Editing a nanobody against a Rothia pyridoxamine 5'-phosphate oxidase family protein

Target, a pyridoxamine 5'-phosphate oxidase family protein from Rothia (possibly a single domain of it): MKEGTQSPLTELDEQTCLRLLNNHSIGRLASSLGNKIDLFAVRYVIHKGKIYFQTKPGDTFSSIVVTRKVAFEIDEARFDSVKQVTVYGTAHWYPYDVDIDTELLEEARVASADVMHWVEITPEKVSGRELKLR

Starting nanobody, numbered sequentially along the chain: DVQLVESGGGLVQPGGSLRLSCAASGDTFNINRMGWYRQAPGKQRELVATIARDGITYYADSVKGRFTISRDNAKNTVYLQMNSLRPEDTAVYYCNAYVFSWYSPTIRYWGQGTLVTVSS

Predicted starting complex, target first:
């Protein structure tokens, strides 16, 4: 049985990972503060190799810039496979607008009554995986 | 290069409907987002709606519930269905496309625009 010797799990090359990041608009951010891990979905945009989105600050405040190591993840599910991209990097939480073009800011902006932070992720490692389901 | 051609503009009475189309041609393989902007006389151009290749949409608050953006990736065409039109929707509507560019600024292409006039 020749076809059954291939692993259902393969790595994606960097070009494929970047293309997937560019083709999607919803991702998930994982970050930690002390012993707590936060995980939540965001609408993101990409500009000059960095990932941007707006969200509420966690329990940490507020009017200061916060810097954390994070993981950012997207996926693409099809009937016979799932592709996943994980970006490991450094995120900055800014209490003011980031320096990207106005149309991208507006596309990613979240309407809120309270303080919102812009998050800028600088990727340090991008990896991707494909899981064959059939 | 990418070329964008809009169509479907015109004169319509308040409460009416129009459907805008924008066909992309040229190097369309790397287009990741398409959308519509509008500019009324004496005002800055504003975002109306966008749609990503994965089908996720964004709408400006002023058009939510009235406008619907859709995309045919096989035809590289984006549509804007505009319902319940108001005089405030009068503007030149521009199609826009973002081309994939990870390490440099996103390259934007613009159409020439199509005029929508909502008036009695």
């Amino acid at each position: 049985m020749k076809e059954g010797t291939q692993s259902p799990l393969t790595e994606l090359d960097e070009q494929t990972c970047l293309r997937l990041l560019n083709n999607h608009s919803i991702g998930r951010l994982a970050s930690s503060l002390g012993n707590k891990i936060d995980l939540f979905a965001v609408r993101y945009v990409i500009h000059k190799g960095k990932i941007y989105f707006q969200t509420k600050p966690g329990d940490t405040f507020s009017s200061i810039v916060v810097t954390r190591k994070v993981a950012f993840e997207i996926d693409e599910a099809r009937f016979d496979s799932v592709k996943q991209v994980t970006v490991y990097g450094t995120a900055h939480w800014y209490p003011y607008d980031v320096d990207i073009d106005t149309e991208l800011l507006e596309e990613a902006r979240v309407a809120s009554a309270d303080v919102m932070h812009w998050v800028e992720i600088t990727p340090e490692k991008v990896s991707g995986r494909e899981l064959k389901l059939r | 290069d990418v070329q964008l051609v809009e169509s479907g503009g015109g004169l319509v009475q308040p409460g009416g409907s129009l459907r805008l189309s924008c066909a992309a041609s040229g190097d369309t393989f790397n287009i990741n987002r398409m959308g519509w902007y509008r500019q009324a006389p004496g005002k800055q151009r504003e975002l109306v709606a966008t749609i990503a290749r994965d089908g996720i949409t964004y709408y400006a608050d002023s058009v939510k519930g009235r406008f619907t953006i859709s995309r045919d990736n096989a035809k590289n065409t984006v549509y804007l269905q505009m319902n319940s039109l108001r005089p405030e929707d009068t503007a030149v509507y521009y199609c826009n496309a973002y081309v994939f560019s990870w390490y440099s600024p996103t390259i934007r292409y613009w159409g020439q625009g199509t005029l929508v006039t909502v008036s009695s």

All structures and outcomes here are computed, and none has been tested at the bench.

The first design, R33L+F100W+Y103P+P105Y, is predicted to be strongly deleterious relative to the starting nanobody. In the starting complex, binder Arg33 in CDR1 forms a salt bridge with target Glu107 and a hydrogen bond to the backbone of target Tyr44, and a leucine side chain can do neither. In CDR3, Phe100 lies against target Leu18 and Asn22, Tyr103 hydrogen-bonds to target Glu14, and Pro105 rests on target Lys48. The variant cannot be placed reliably on the target, and no single edit can be blamed. The starting sequence remains the working design.

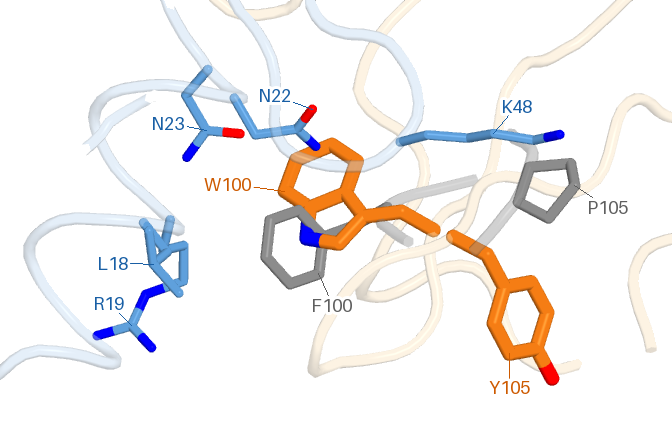
F100W and P105Y laid onto the earlier pose near target Leu18, Asn22 and Lys48, with old side chains gray, new ones orange and target residues blue. In every panel, a dashed line is a polar contact in that particular model; the text counts only contacts that most of the models share.

Y103W+S104E, both in CDR3, is predicted to weaken binding. Tryptophan lacks the hydroxyl of binder Tyr103, which reaches target Glu14 and leans on Leu18, while glutamate adds charge where binder Ser104 only grazes target Lys48. The modelled placement is too uncertain to show new contacts, and the pair is dropped.

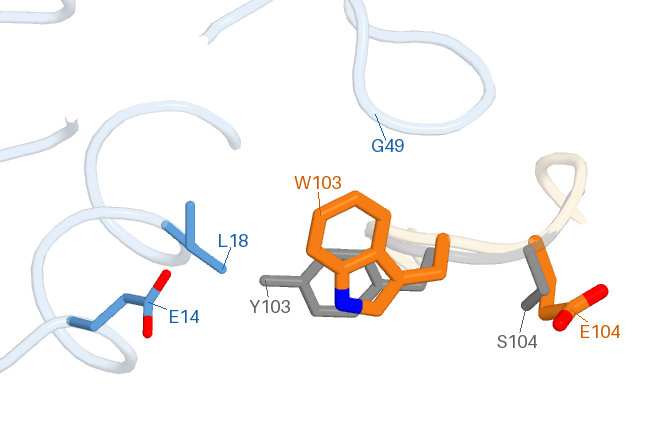
Y103W and S104E with target Glu14, Leu18 and Gly49.

Y98R is computed to be favorable. Binder Tyr98 in CDR3 lies against target Leu104, whereas arginine forms a salt bridge with Glu107 on the same helical stretch. With target Glu103 and Glu106 also there, a positive charge plausibly suits this surface better than an aromatic ring. CDR1 adjusts as well: binder Asn32 moves its hydrogen bond from target Asn22 to Asn23, and binder Arg33 trades the backbone of target Tyr44 for Ser25. Y98R enters the working design.

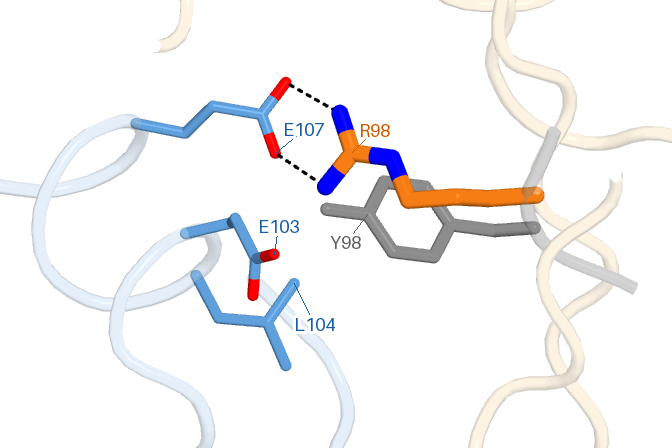
Y98R beside target Glu103, Leu104 and Glu107.

Y58W+F100T is predicted to strengthen binding. In CDR2, Trp58 keeps the tyrosine's contact with target Glu106 and Glu107 and adds a hydrogen bond to the Glu106 backbone, for which the indole NH is a natural donor. In CDR3, the smaller Thr100 gives up the phenylalanine's contact with target Leu104, stays against Asn22 and gains a hydrogen bond to it through the binder backbone. Either edit could be responsible, and both are carried forward.

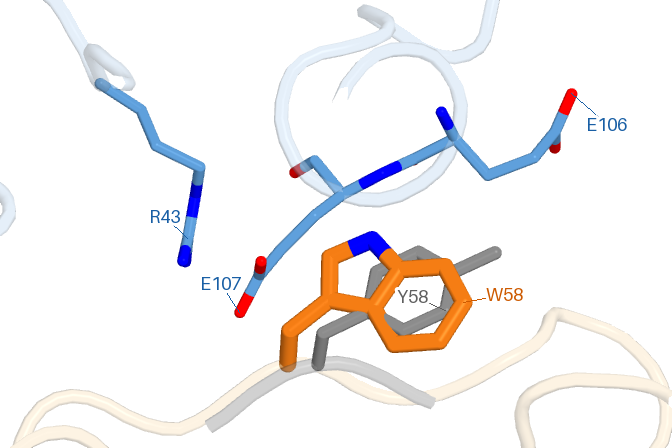
Y58W beside target Arg43, Glu106 and Glu107.

For T50I+R108Y, the prediction is a large loss of binding. Binder Thr50 in CDR2 hydrogen-bonds to target Glu107, which isoleucine can only touch. Binder Arg108 in CDR3 forms salt bridges with target Asp101 and Glu103, while tyrosine merely rests on Glu103. Losing these polar interactions together may be the cost, though binder Trp102 also slips away from target Ile51. The working design is unchanged.

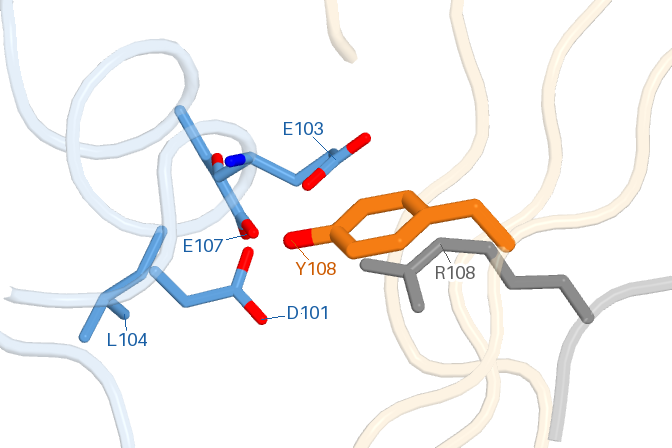
R108Y among target Asp101, Glu103, Leu104 and Glu107.

T50I+S104E is predicted to be advantageous. Binder Ile50 again replaces the hydrogen bond to target Glu107 with nonpolar contact, perhaps along the glutamate's methylene groups. Neither serine nor glutamate at binder position 104 holds a lasting contact with the target, so the contacts do not clearly explain the gain. Evidently the Thr50 hydrogen bond is dispensable in this combination. Both edits join the working design.

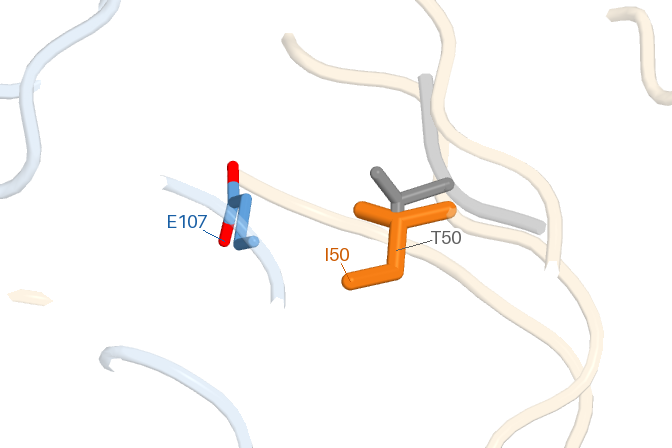
T50I next to target Glu107.

T57M+S101K is predicted to be neutral. Binder position 57 in CDR2 hydrogen-bonds to target Arg43 through its own backbone, which methionine does just as threonine did. At position 101 in CDR3, serine and lysine alike only brush target Asn22. Neither side chain appears to do much at the interface, and the edits are not kept.

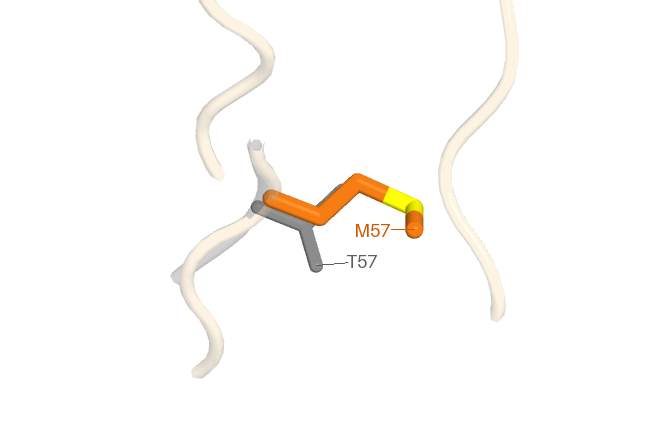
T57M, with no target residue close enough to be drawn.

The reversion T100F is computed to be unfavorable. In the working design, binder Thr100 touches target Ile46 and makes the backbone hydrogen bond to Asn22. Phenylalanine lies against target Leu18 and Asn22 without that bond. Binder Arg33 also loses its hydrogen bond to target Ser25, and binder Trp102 its contact with target Pro123. This lone edit supports threonine here, possibly because a compact side chain lets the loop settle more closely. Thr100 stays.

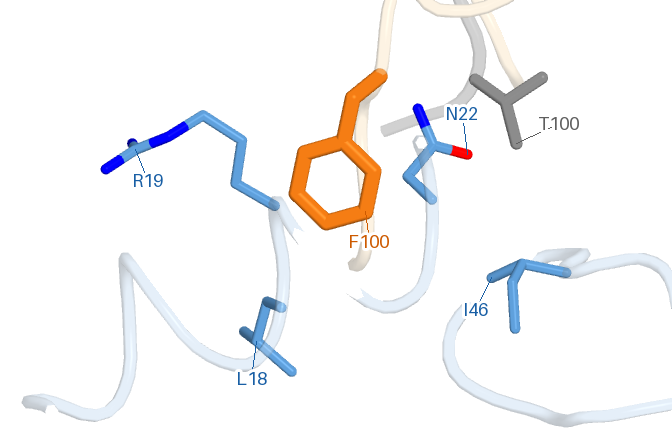
T100F among target Leu18, Arg19, Asn22 and Ile46.

R33Y+W102N is predicted to be severely damaging. Binder Arg33 by now links two parts of the target, hydrogen-bonding to Ser25 and the backbones of Asn22 and His24 while pairing with Glu107. Binder Trp102 in CDR3 sits in a largely hydrophobic patch of target Leu18, Leu21, Ile46, Gly49, Ile51 and Pro123, with a backbone-to-backbone hydrogen bond to Gly49. Tyrosine lacks the arginine's charge, and asparagine is small and polar for such a patch, so either edit could account for the loss. No dependable binding mode emerges, and the pair is discarded.

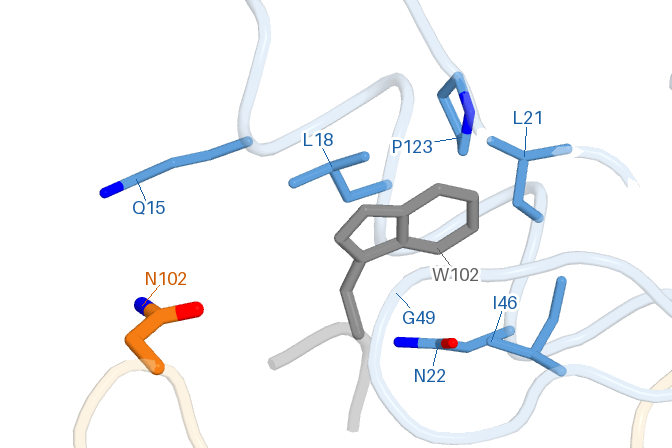
W102N laid onto the earlier pose, with target Leu18, Leu21, Ile46, Gly49 and Pro123.

N32L on its own is predicted to weaken binding sharply. Leucine at this CDR1 position touches target Asn22 and Asn23, as the asparagine does, but neighboring hydrogen bonds disappear: the backbone-to-backbone bond from binder Asp54 to target Asn23, and the one from the binder Thr100 backbone to target Asn22. A nonpolar side chain here probably disturbs how the adjacent loops meet this polar helix end. Asn32 is retained.

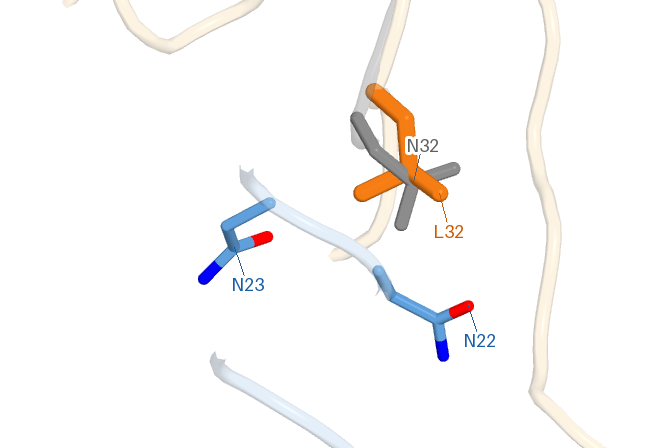
N32L against target Asn22 and Asn23.

The double reversion I50T+W58Y is predicted to be deleterious. Binder Thr50 recovers its hydrogen bond to target Glu107, while Tyr58 still lies on target Glu106 and Glu107 but lacks the tryptophan's bond to the Glu106 backbone. Binder Arg33 loses its salt bridge to Glu107, and new interactions of binder Tyr37 and Arg98 with target Glu103 apparently do not compensate. The working design keeps Ile50 and Trp58, whose separate contributions remain unresolved.

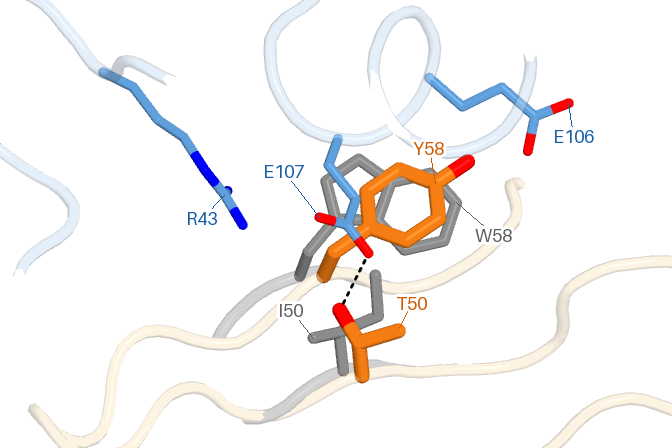
W58Y and I50T with target Arg43, Glu106 and Glu107.

I50V+Y103W is computed to be unfavorable. Valine at binder position 50 still touches target Glu107, though it is a carbon shorter than isoleucine. Binder Tyr103 lies on target Leu18, whereas tryptophan moves to Gly49. Both designs containing Y103W are predicted to bind less well, which suggests that tyrosine fits better, but neither tests that edit alone. This pair is set aside.

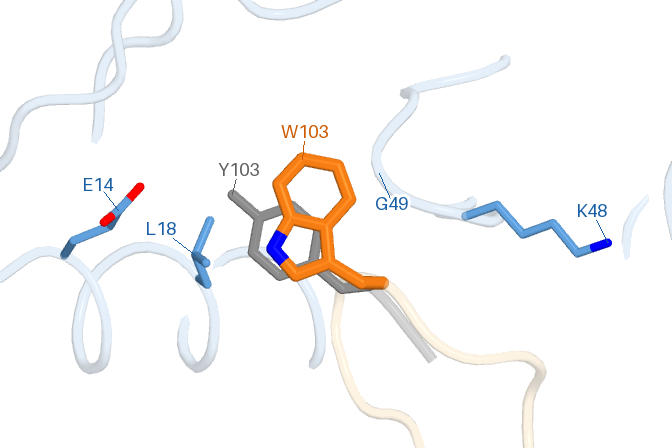
Y103W near target Glu14, Leu18, Lys48 and Gly49.

I50T+W58Y+T100F+S101N is predicted to be highly damaging. Binder Thr50 regains its hydrogen bond to target Glu107, but Tyr58 loses the bond to the backbone of target Glu106. Binder Phe100 touches target Asn22 and Ile46 without the backbone bond to Asn22, and Asn101, like serine, hardly meets the target. Binder Trp102 also pulls away from target Ile51 and Pro123. The costs of the earlier reversions seem to accumulate, and none of these edits is adopted.

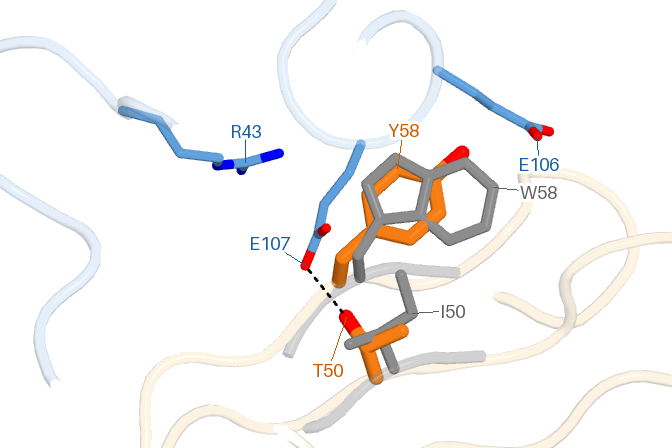
W58Y and I50T beside target Arg43, Glu106 and Glu107.

The charge reversal R98E is predicted to be strongly deleterious. It removes the salt bridge from binder Arg98 to target Glu107 and puts a carboxylate by an already acidic surface. The variant has no trustworthy modelled position, so repulsion is an inference. It does fit the predicted order at this site, with arginine ahead of tyrosine and glutamate far behind arginine. Arg98 stays.

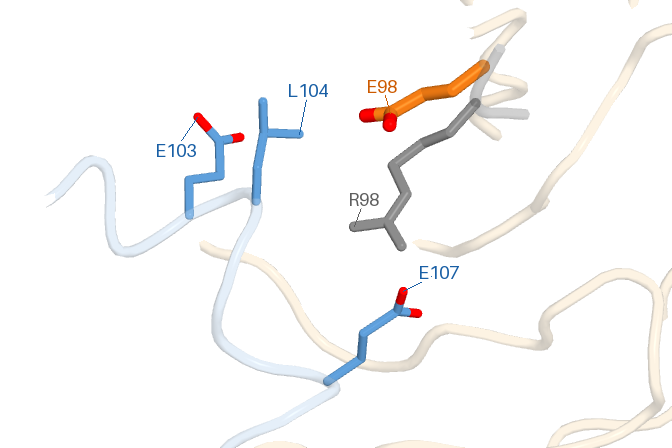
R98E with target Glu103, Leu104 and Glu107.

R33Y+T100H is computed to be very unfavorable. Tyrosine again removes the guanidinium with which binder Arg33 ties target Glu107 to the Asn22–Ser25 stretch. Histidine puts a ring where binder Thr100 fits by target Asn22 and Ile46. The complex is too uncertain to read new contacts from. Every design that replaces Arg33 fares much worse, although each carries other edits too. The working design stands.

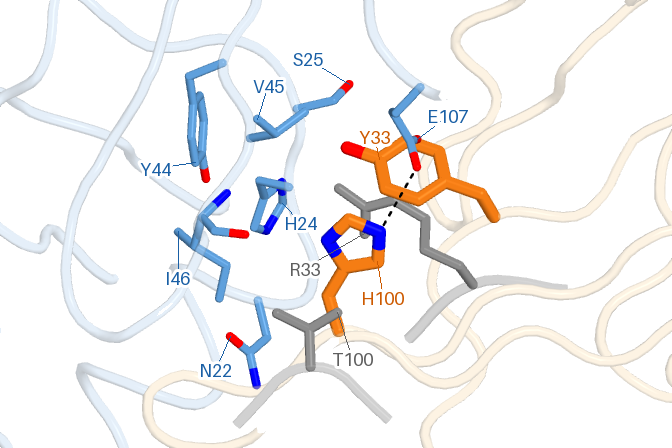
R33Y and T100H with target Asn22, His24, Ser25, Ile46 and Glu107.

R53I+S101D+P105G+R108Y is predicted to strengthen binding. Isoleucine at binder position 53 in CDR2 keeps the arginine's contact with target Asn23. In CDR3, Asp101 only skims target Asn22, as serine did, and Gly105 comes lightly against target Lys48, where proline has no stable contact. Binder Tyr108 gives up the salt bridges to target Asp101 and Glu103, but lies against both and hydrogen-bonds to target Asp101. That bond is absent from the earlier R108Y design, and the more flexible glycine may help the loop make it. Elsewhere, binder Asn32 gains a hydrogen bond to target Asn23, while binder Arg33 and Trp58 lose theirs to target Ser25 and Glu106, respectively. No edit can be singled out, and all four enter the working design.

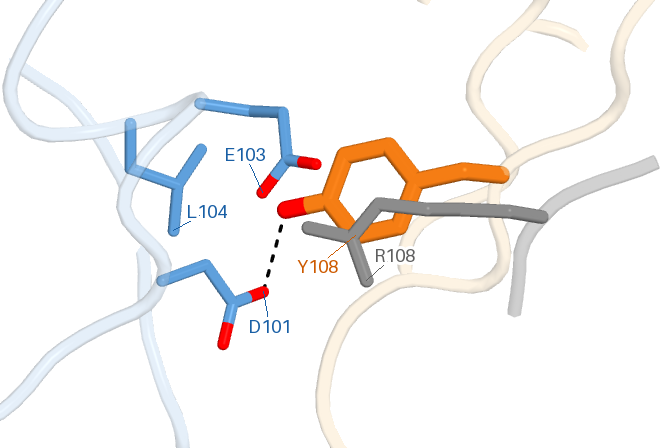
R108Y beside target Asp101, Glu103 and Leu104.

D54Y+G105A is predicted to weaken binding greatly. Binder Asp54 in CDR2 rests on target His24 and hydrogen-bonds to both the backbone and side chain of Ser25, an arrangement that a bulky tyrosine is unlikely to reproduce. Alanine restricts the loop at binder position 105, near target Lys48. Losing the aspartate looks the likelier cause, but the variant has no reliable placement and the edits are not separated. Neither is kept.

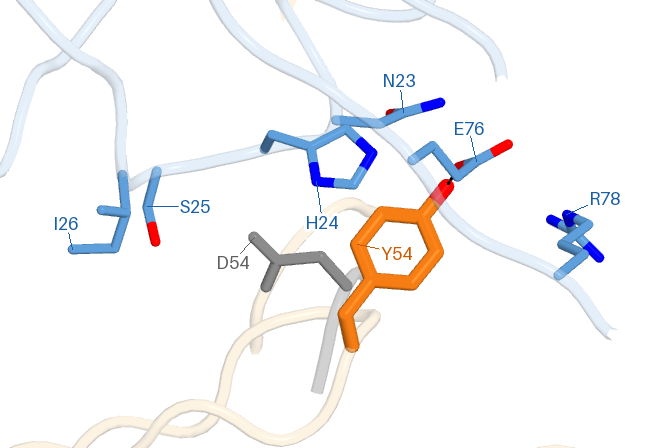
D54Y near target Asn23, His24, Ser25 and Ile26.

The best design overall is the working design, T50I+R53I+Y58W+Y98R+F100T+S101D+S104E+P105G+R108Y. It has a confidently modelled interface and is predicted to bind far better than the starting nanobody.

Final sequence: DVQLVESGGGLVQPGGSLRLSCAASGDTFNINRMGWYRQAPGKQRELVAIIAIDGITWYADSVKGRFTISRDNAKNTVYLQMNSLRPEDTAVYYCNARVTDWYEGTIYYWGQGTLVTVSS

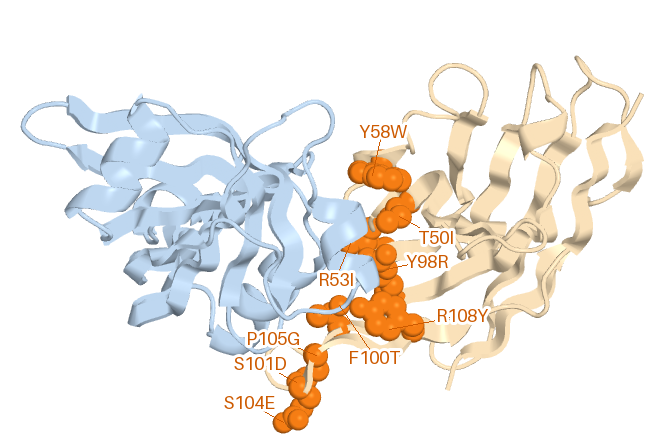
The final complex, with the target pale blue, the binder pale orange and the side chains that differ from the start as orange spheres.

Against this target, the predictions favor positive charge facing Glu107 and Glu103, supplied by binder Arg98 and Arg33 with support from framework Arg45. Around those salt bridges they favor Ile50 and Trp58 against target Glu107, though neither is tested alone. Binder position 108 need not be charged: tyrosine serves when it hydrogen-bonds to target Asp101, as it does alongside its companion edits.

Along target Asn22 to Ser25, the predictions favor compact polar residues, namely binder Asn32, Asp54 and Thr100. The hydrophobic patch around target Leu18, Leu21, Ile46 and Pro123 appears to want a large aromatic, Trp102, with Tyr103 beside it on Leu18. Binder positions 57 and 101 seem permissive. The edits to avoid on single-edit evidence are glutamate at 98, leucine at 32 and phenylalanine at 100. Replacing Arg33, Asp54, Trp102 or Tyr103 is also disfavored, though that evidence comes only from combined edits.